# An antibody Fv against holo-[acyl-carrier-protein] synthase, swap by swap

Let us begin with an aspartate. It sat in a loop of our target, bacterial holo-[acyl-carrier-protein] synthase, and in the starting complex the antibody's arginines gathered around its negative charge. Every structure and every effect on binding that I describe came from computation, and none was measured at the bench.

Here is the target: MLQIHQGVDIVEVTRFKKVFQKNKDLASDVFTEKERAYCLSRKDPYIHFAGRFAAKEACLKALGMGLSTGIDHTLREIEVLASASGKPVLSVKGWAARTSKRQKINQLTVSISHSANYAVATVILVGNKN

And here is the starting Fv: VH: EVQLVESGGGLVQPGRSLRLSCTASGFTSERYRTSWVRQAPGKGLEWVAEITVEYLYVHTEYAESVKGRFTISRDDSKSIVYLQMNSLRTEDTALYYCTRAERLKSEPTGRYFRAMAVWGKGTTVTVSS VL: DIQMTQSPSSVSASVGDRVTITCRASQSIDIFLNWYQQKPGKAPKLLIYAASSLLSGVPSRFSGSGSGTDFTLTISSLQPEDFASYFCQQSYRFPRTFGGGTKVEME

Structure prediction before any mutation:
């Protein structure tokens, strides 16, 4: 039986930028080295960081990985890279990968859009249940 | 190094309201989990409410016994977490602690866990006619 | 809700004794089990998280074990400062729930 899991998240870029600058550990806590390298290479890094933050949160929602457990859901384990065309590509590891496997998810998709002071991301996860 | 100080307790009649404050000092973060835990005189510990802030992400949860009556909220500019307690009942009489979970690594598994490592001294709420 | 059943409710012991406290969850909580110590008039103090991991600064005479539904806190050689109440707590699901506590008191 085909199952579709969906999450959406929206991030206010100026507010995110302030939080990012105030918290020196945020970049390494939330983003992989590859993600940081990509975002910092862009003209406005914070809009790209905000988009990836939104994508990671949307992925958690789609997995049903709310804050109900005592596990610290490390956002670094949800990675958003750019393909050669610049399209975002979502991958998971660690806890997120184990949860995806347990839910029999076999496709992960993400879309990120920006408008004015906001970044929005959607995540769709597709799997099959017996 | 994080210190928590509760305030706002007191004696109130049933049906009235109180607002408790939990002020954090020594360390501030846009990533935290704060809970209210209460202890009736001579009794054990009861989890009441929890707020988790993961930078921009915020989630709240409540014990069934207080859902609809209590509201947990925050003011990050003042480093305060509030517990608004409405429609108080005599069974809400307790010492109310605020506690903050820390992110702790488990060496055997390499996973991170949150546990209530920092506690305030508590503030007493007495609901009596 | 996940019920946490703690036993015994009290134990009388002497300095140097080995004390064992058990905690049982009504359903599996993996290793999401914490142990707290509380002295009279004081706030609880975290001892053990993730069933068996000692918080920094906790004496090595304290140990925790278990997974799933059955958990144990052991004090290998009781010291005068260990007379206190001990609580287990699950952090697997909401609502967070505590065991009823075990009072360790001087014989």
């Amino acid at each position: 039986m085909l199952q579709i899991h969906q999450g959406v998240d929206i991030v206010e870029v100026t507010r995110f930028k302030k939080v990012f600058q105030k918290n020196k550990d945020l970049a390494s806590d939330v983003f992989t080295e590859k993600e940081r390298a990509y975002c910092l290479s862009r003209k406005d890094p914070y809009i790209h960081f905000a988009g990836r933050f939104a994508a990671k949160e949307a992925c958690l929602k789609a997995l049903g990985m709310g804050l109900s457990t005592g596990i610290d859901h490390t956002l670094r384990e949800i990675e958003v890279l750019a393909s050669a065309s610049g399209k975002p590509v979502l991958s998971v590891k660690g806890w997120a990968a184990r949860t995806s496997k347990r839910q029999k998810i076999n496709q992960l998709t993400v879309s990120i859009s920006h408008s004015a002071n906001y970044a929005v991301a959607t995540v769709i996860l597709v799997g099959n249940k017996n | 190094e994080v210190q928590l100080v509760e305030s706002g307790g007191g004696l109130v009649q049933p049906g009235r309201s109180l607002r408790l404050s939990c002020t954090a000092s020594g360390f501030t973060s846009e990533r935290y989990r704060t809970s209210w835990v209460r202890q009736a005189p001579g009794k054990g510990l009861e989890w009441v409410a929890e707020i988790t802030v993961e930078y921009l992400y915020v989630h709240t949860e409540y014990a069934e016994s207080v859902k609809g009556r209590f509201t947990i909220s925050r003011d990050d500019s003042k480093s305060i977490v509030y517990l608004q307690m409405n429609s108080l009942r005599t069974e809400d009489t307790a010492l109310y602690y605020c506690t903050r979970a820390e992110r702790l690594k488990s060496e055997p598994t390499g996973r991170y866990f949150r546990a209530m490592a920092v506690w305030g001294k508590g503030t007493t709420v007495t609901v009596s006619s | 809700d996940i019920q946490m059943t703690q036993s015994p409710s009290s134990v009388s012991a002497s300095v140097g004794d080995r004390v064992t406290i058990t905690c049982r969850a009504s359903q599996s909580i993996d290793i999401f089990l914490n142990w707290y110590q509380q002295k009279p008039g004081k706030a609880p103090k975290l001892l053990i998280y993730a069933a068996s991991s000692l918080l920094s600064g906790v004496p090595s005479r304290f140990s925790g074990s278990g997974s799933g539904t059955d958990f144990t806190l052991t004090i290998s050689s009781l010291q005068p400062e260990d007379f206190a109440s001990y609580f287990c707590q699950q952090s697997y699901r909401f609502p967070r729930t505590f065991g009823g506590g075990t009072k360790v008191e001087m014989e």

I number residues sequentially along each chain, without an antibody numbering scheme. Binder residues carry the label VH or VL, and unlabelled ones belong to the target.

Our aspartate was D72, in a loop stretch running from L67 to H73. Beside it lay a largely helical patch that included F16, V19, L26, D29 and F53. Each mutant was built on, and compared with, the best design so far, which I call the reference.

## 1. VH E30L

Predicted binding after VH E30L was about unchanged. This CDR-H1 glutamate had rested against N23, whereas the leucine leaned on V19. A hydrophobic side chain suits a valine, but trading one contact for the other apparently brought no net gain, and the starting design remained the reference.

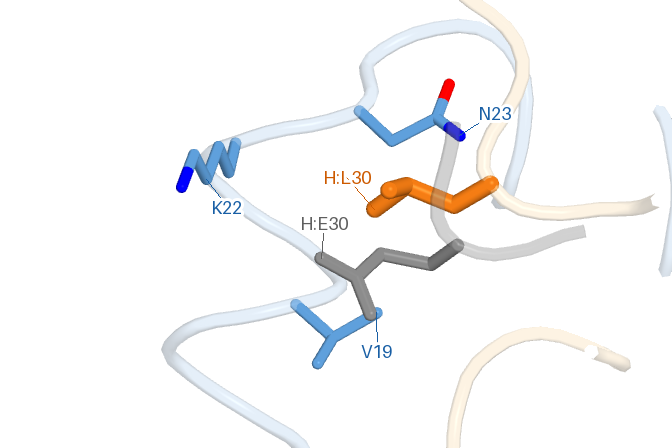
VH E30L near target V19, K22 and N23, with the old side chain gray, the new one orange and the target's residues blue. The close-ups each come from a single predicted structure, whose polar contacts are dashed; only those that persist from model to model count as bonds in the text.

## 2. VH R114L

It seemed from the models that VH R114L, placed in the reference, favored binding. The arginine, in CDR-H3, had formed a salt bridge with D72. The leucine gave that up, settled against G70 and made a backbone-to-backbone hydrogen bond with it. Elsewhere, VH R111 gained a salt bridge with E77.

Glycine has no side chain to keep a partner away, so I would infer that close main-chain pairing was worth more here than the charge pair. This mutant became the reference.

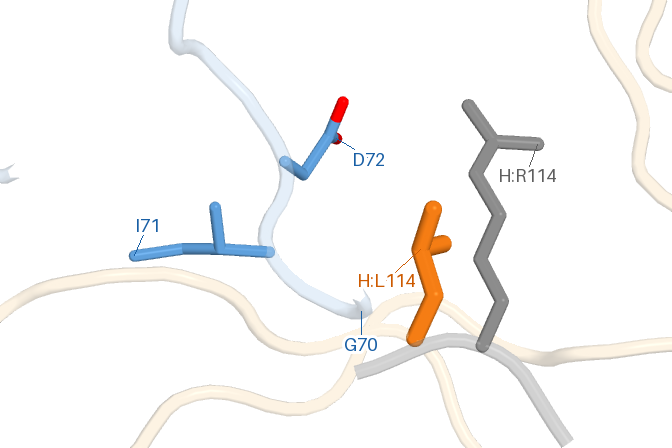
VH R114L with target G70, I71 and D72.

## 3. VH L114T and VL R96H

The mutant combining VH L114T and VL R96H behaved, in the prediction, as a compromised binder. The threonine lost the backbone bond to G70 and only grazed G70 and I71. In CDR-L3, the arginine had hydrogen-bonded to the backbone of S68, which the shorter histidine scarcely reached. Both holds on the target loop loosened together, so we cannot divide the blame. Neither swap was kept.

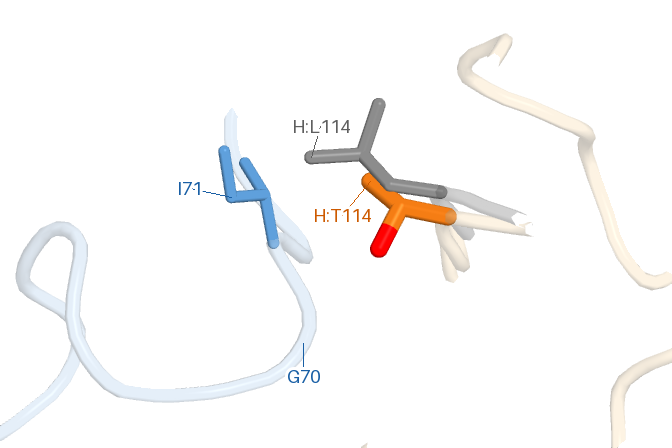
VH L114T with target G70 and I71, the old binder laid onto the new pose.

## 4. VH T52I and VH L114R

With VH T52I and VH L114R, computed affinity stayed near that of the reference. In CDR-H2, isoleucine lay against L67 as threonine had. The returning arginine recovered its salt bridge with D72, but notice that this time it also kept the backbone bond to G70. That suggested the bond mattered more than leucine itself, although the accompanying swap clouded the comparison. The reference stood.

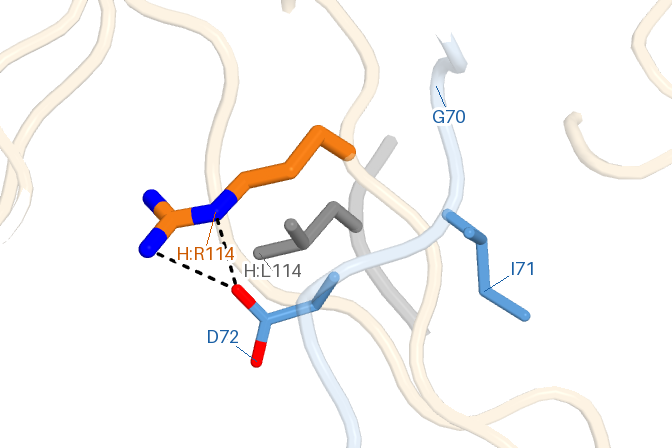
VH L114R with target G70, I71 and D72.

## 5. VH E30S

The VH E30S mutant was expected to bind on par with the reference. Serine's small hydroxyl group hydrogen-bonded to N23, where glutamate had simply made contact. Meanwhile, VH R111 lost its salt bridge with E77, and VL F32 parted from W95. With glutamate, leucine and serine all faring alike, this position looked permissive. The swap was not carried forward.

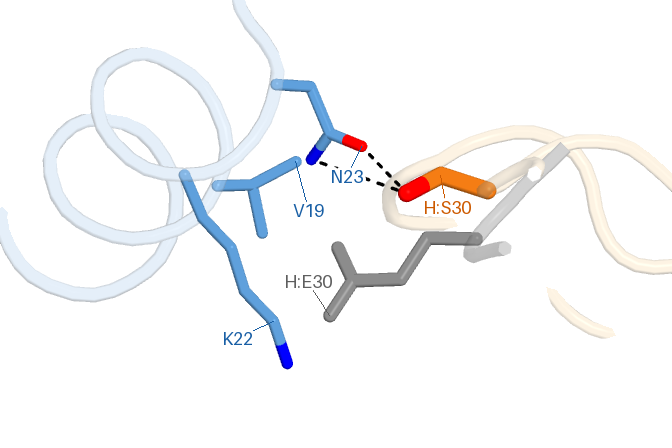
VH E30S with target V19, K22 and N23.

## 6. VH Y55W and VH L114N

Modelled binding after VH Y55W and VH L114N was essentially unchanged. The CDR-H2 tyrosine had lain across V19, N23, L26 and V30 and hydrogen-bonded to D29. Tryptophan gave up V19 and that bond, but reached D25 and F53, so its broader ring may have compensated. The asparagine preserved the backbone bond to G70 without the leucine's packing, and VL F32 lost touch with W95. The reference stayed as it was.

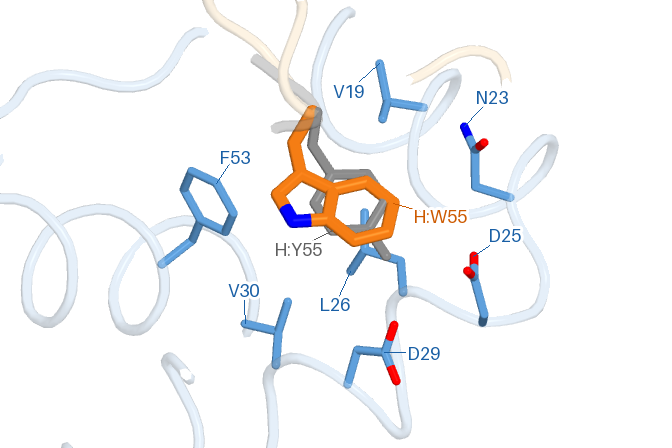
VH Y55W with target V19, N23, D25, L26, D29, V30 and F53.

## 7. VH T52I

On its own, VH T52I seemed inconsequential for predicted binding. Both threonine and isoleucine are beta-branched, and both sat against L67. Farther off, VH L114 picked up I71, while VH R111 lost its bridge with E77 and VL F32 its contact with W95. A greasier partner for L67 was apparently not enough in this setting, and the reference kept its threonine.

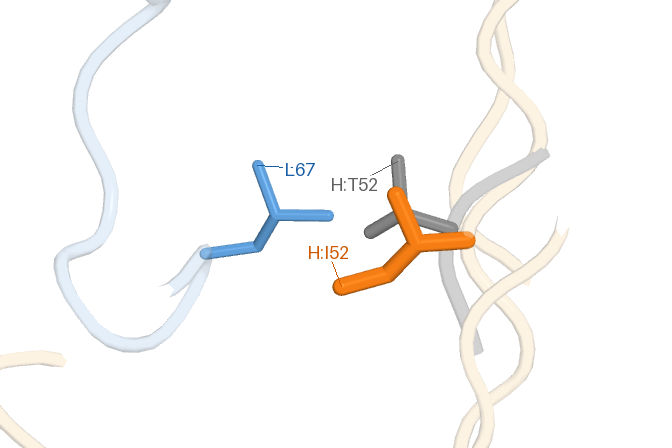
VH T52I with target L67.

## 8. VL F32I

The VL F32I mutant behaved in the calculations much like the reference. The CDR-L1 phenylalanine had spanned T69, G70, I71 and W95, whereas the smaller isoleucine touched only G70 and I71. The bridge from VH R111 to E77 disappeared again. An aromatic ring thus appeared dispensable here, but with nothing gained, the swap was left behind.

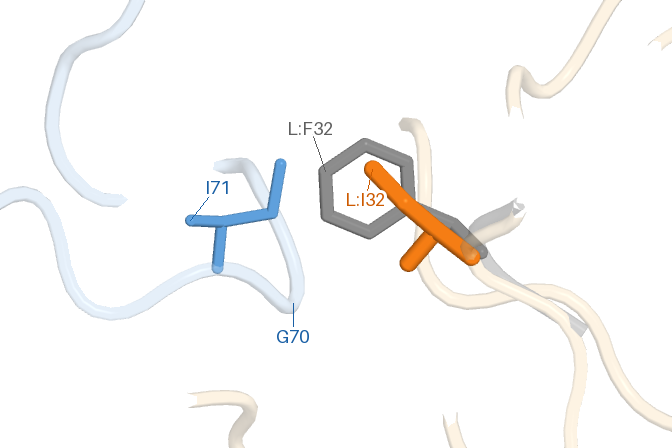
VL F32I with target G70 and I71, the old binder laid onto the new pose.

## 9. VH R103D

With VH R103D, predicted affinity fell far below that of the reference. This CDR-H3 arginine had pressed against D72 and formed a salt bridge with it. The aspartate could not be placed reliably, so I have no new contacts to describe. The likely explanation is electrostatic: a long, positive partner for D72 gave way to a short, negative side chain. The arginine stayed.

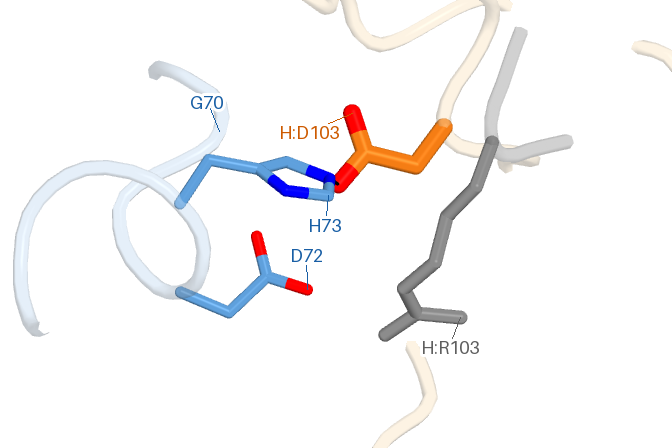
VH R103D with target G70, D72 and H73.

## 10. VH Y55H

The VH Y55H mutant was expected to bind more weakly than the reference. Histidine hydrogen-bonded to N23 and D29 and lay against L26 and D29, but it lost the tyrosine's contacts with V19 and V30. Recall that tryptophan had been tolerated without a hydrogen bond to D29. My reading is that this patch rewarded broad coverage by a large ring more than added polar bonds. The tyrosine was retained.

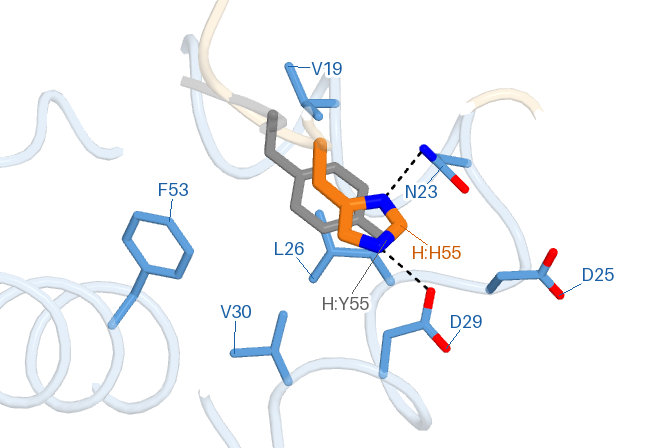
VH Y55H with target V19, N23, D25, L26, D29, V30 and F53.

## 11. VH R111L

Predicted binding after VH R111L improved. This CDR-H3 arginine had touched I71 and formed the salt bridge with E77 that we saw vanish in other mutants at no evident cost. Leucine kept I71 and met W95 and R98, while VH L114 also gained I71. Plausibly, nonpolar contact with the tryptophan ring and the stalk of R98 served better than a fickle charge pair. This mutant became the reference.

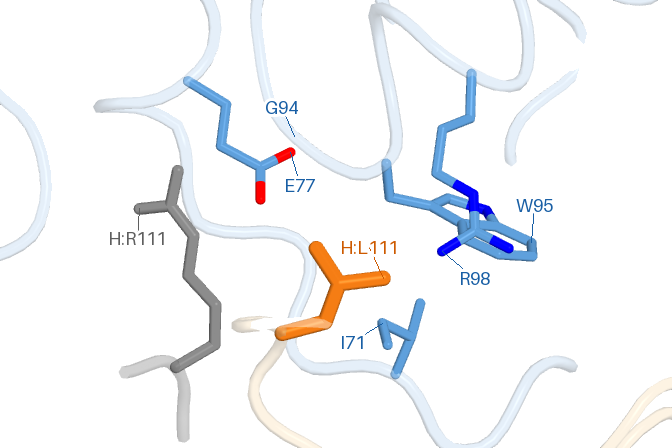
VH R111L with target I71, E77, G94, W95 and R98.

## 12. VH T52I and VL F32L

Placed together in the reference, VH T52I and VL F32L seemed to favor binding in the models. Their own contacts did not explain it: the isoleucine still met L67, and the leucine covered T69, G70, I71 and W95 just as phenylalanine had.

The differences lay elsewhere. VL D30 gained a salt bridge with R102, VL Y92 made a backbone hydrogen bond to T69, and VH Y55 settled against D29, although VH L111 let go of I71. Perhaps the Fv had reseated itself. VH T52I had been neutral alone, but in an earlier reference, so I credit the pair. Both swaps entered the new reference.

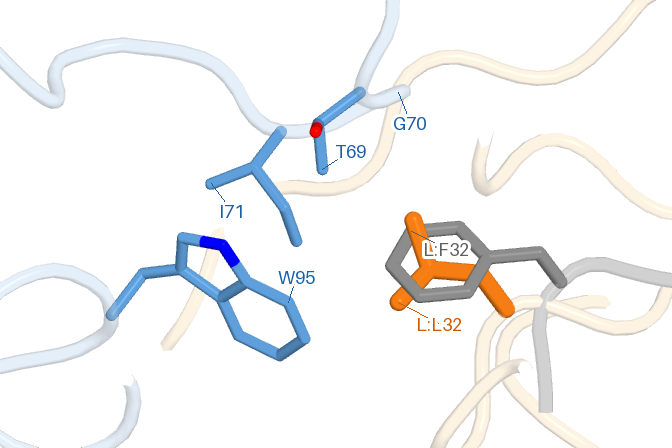
VL F32L with target T69, G70, I71 and W95.

## 13. VH R33I and VH Y55Q

The mutant carrying VH R33I and VH Y55Q was modelled as a severely compromised binder. The CDR-H1 arginine had hydrogen-bonded to the backbone of L67, which an isoleucine side chain cannot do, and the replacement found no lasting contact. The glutamine merely brushed V19, N23, L26 and D29, without the tyrosine's packing or its bond to D29.

VH R103 also lost its hold on H73. VH E54 no longer sat near the like charge of D72, but any relief was evidently outweighed. Either swap could have done most of the damage, and neither was kept.

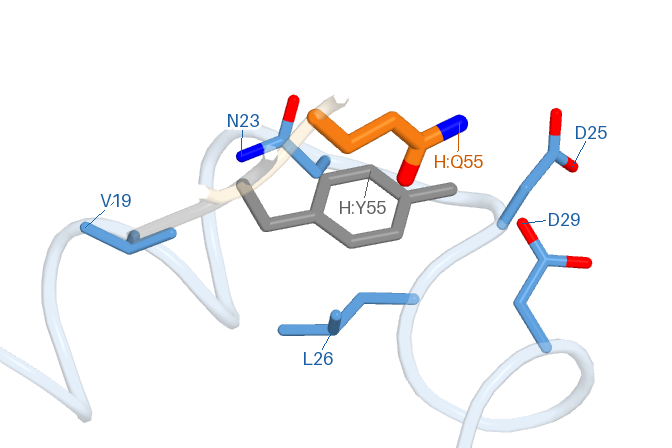
VH Y55Q with target V19, N23, D25, L26 and D29.

## 14. VH L114S

With VH L114S, the reference's computed affinity was roughly retained. Serine lost the leucine's contacts with I71 and D72, yet stayed against G70 and kept the backbone bond. Around it, VH R33 gained a hydrogen bond to the backbone of T69, VH Y55 reached V19, and VH Y112 leaned on D72. Once again, the main chain seemed to count for more than the side chain. The reference kept its leucine.

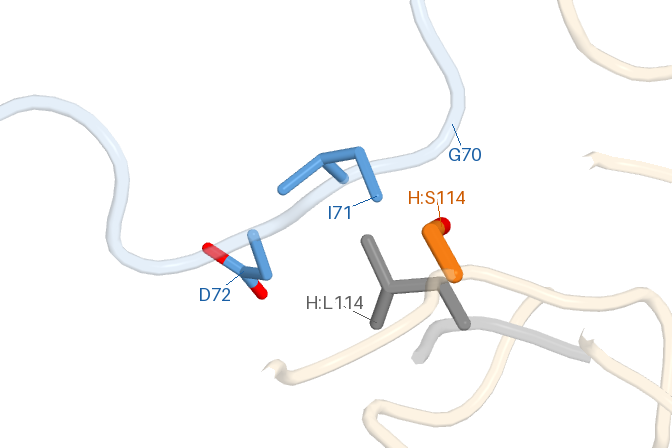
VH L114S with target G70, I71 and D72.

## What this target wants from a binder

The best design overall was mutant 12, carrying VH T52I, VH R111L, VH R114L and VL F32L. It ranked far above the start in predicted binding, and its interface was modelled with moderate confidence.

Here is its sequence: VH: EVQLVESGGGLVQPGRSLRLSCTASGFTSERYRTSWVRQAPGKGLEWVAEIIVEYLYVHTEYAESVKGRFTISRDDSKSIVYLQMNSLRTEDTALYYCTRAERLKSEPTGLYFLAMAVWGKGTTVTVSS VL: DIQMTQSPSSVSASVGDRVTITCRASQSIDILLNWYQQKPGKAPKLLIYAASSLLSGVPSRFSGSGSGTDFTLTISSLQPEDFASYFCQQSYRFPRTFGGGTKVEME

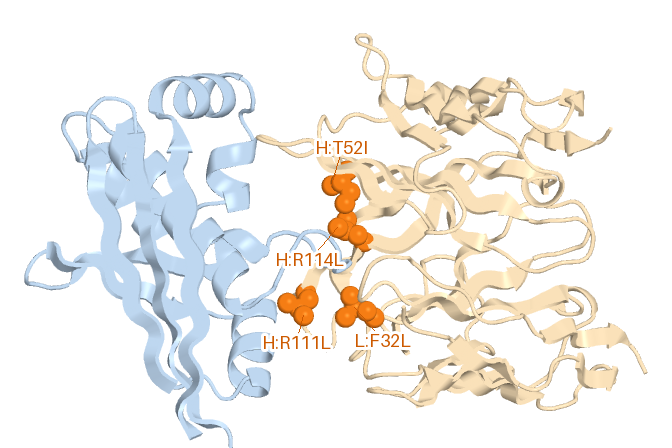
The whole final complex, with the target pale blue, the binder pale orange and the side chains that differ from the start as orange spheres.

So let us return to our aspartate. The predictions favored a positive partner for D72, supplied by VH R103 and also by VH R31, which bridged to D29 as well but was never varied. Along the same loop they favored hydrogen bonds to the target's backbone, from VH R33 to L67, VL R96 to S68 and the main chain of VH 114 to G70. Several side chains served at VH 114 as long as that bond survived.

Around the loop, the predictions favored a large aromatic ring at VH 55, leucine over arginine at VH 111, and VH I52 paired with VL L32. VH L56 covered F16, V19 and F53, and VL D30 paired with R98 and R102, though neither was tested.

What they disfavored was a negative charge at VH 103, a smaller polar residue at VH 55, and combinations of swaps that loosened the grip on the target loop's backbone.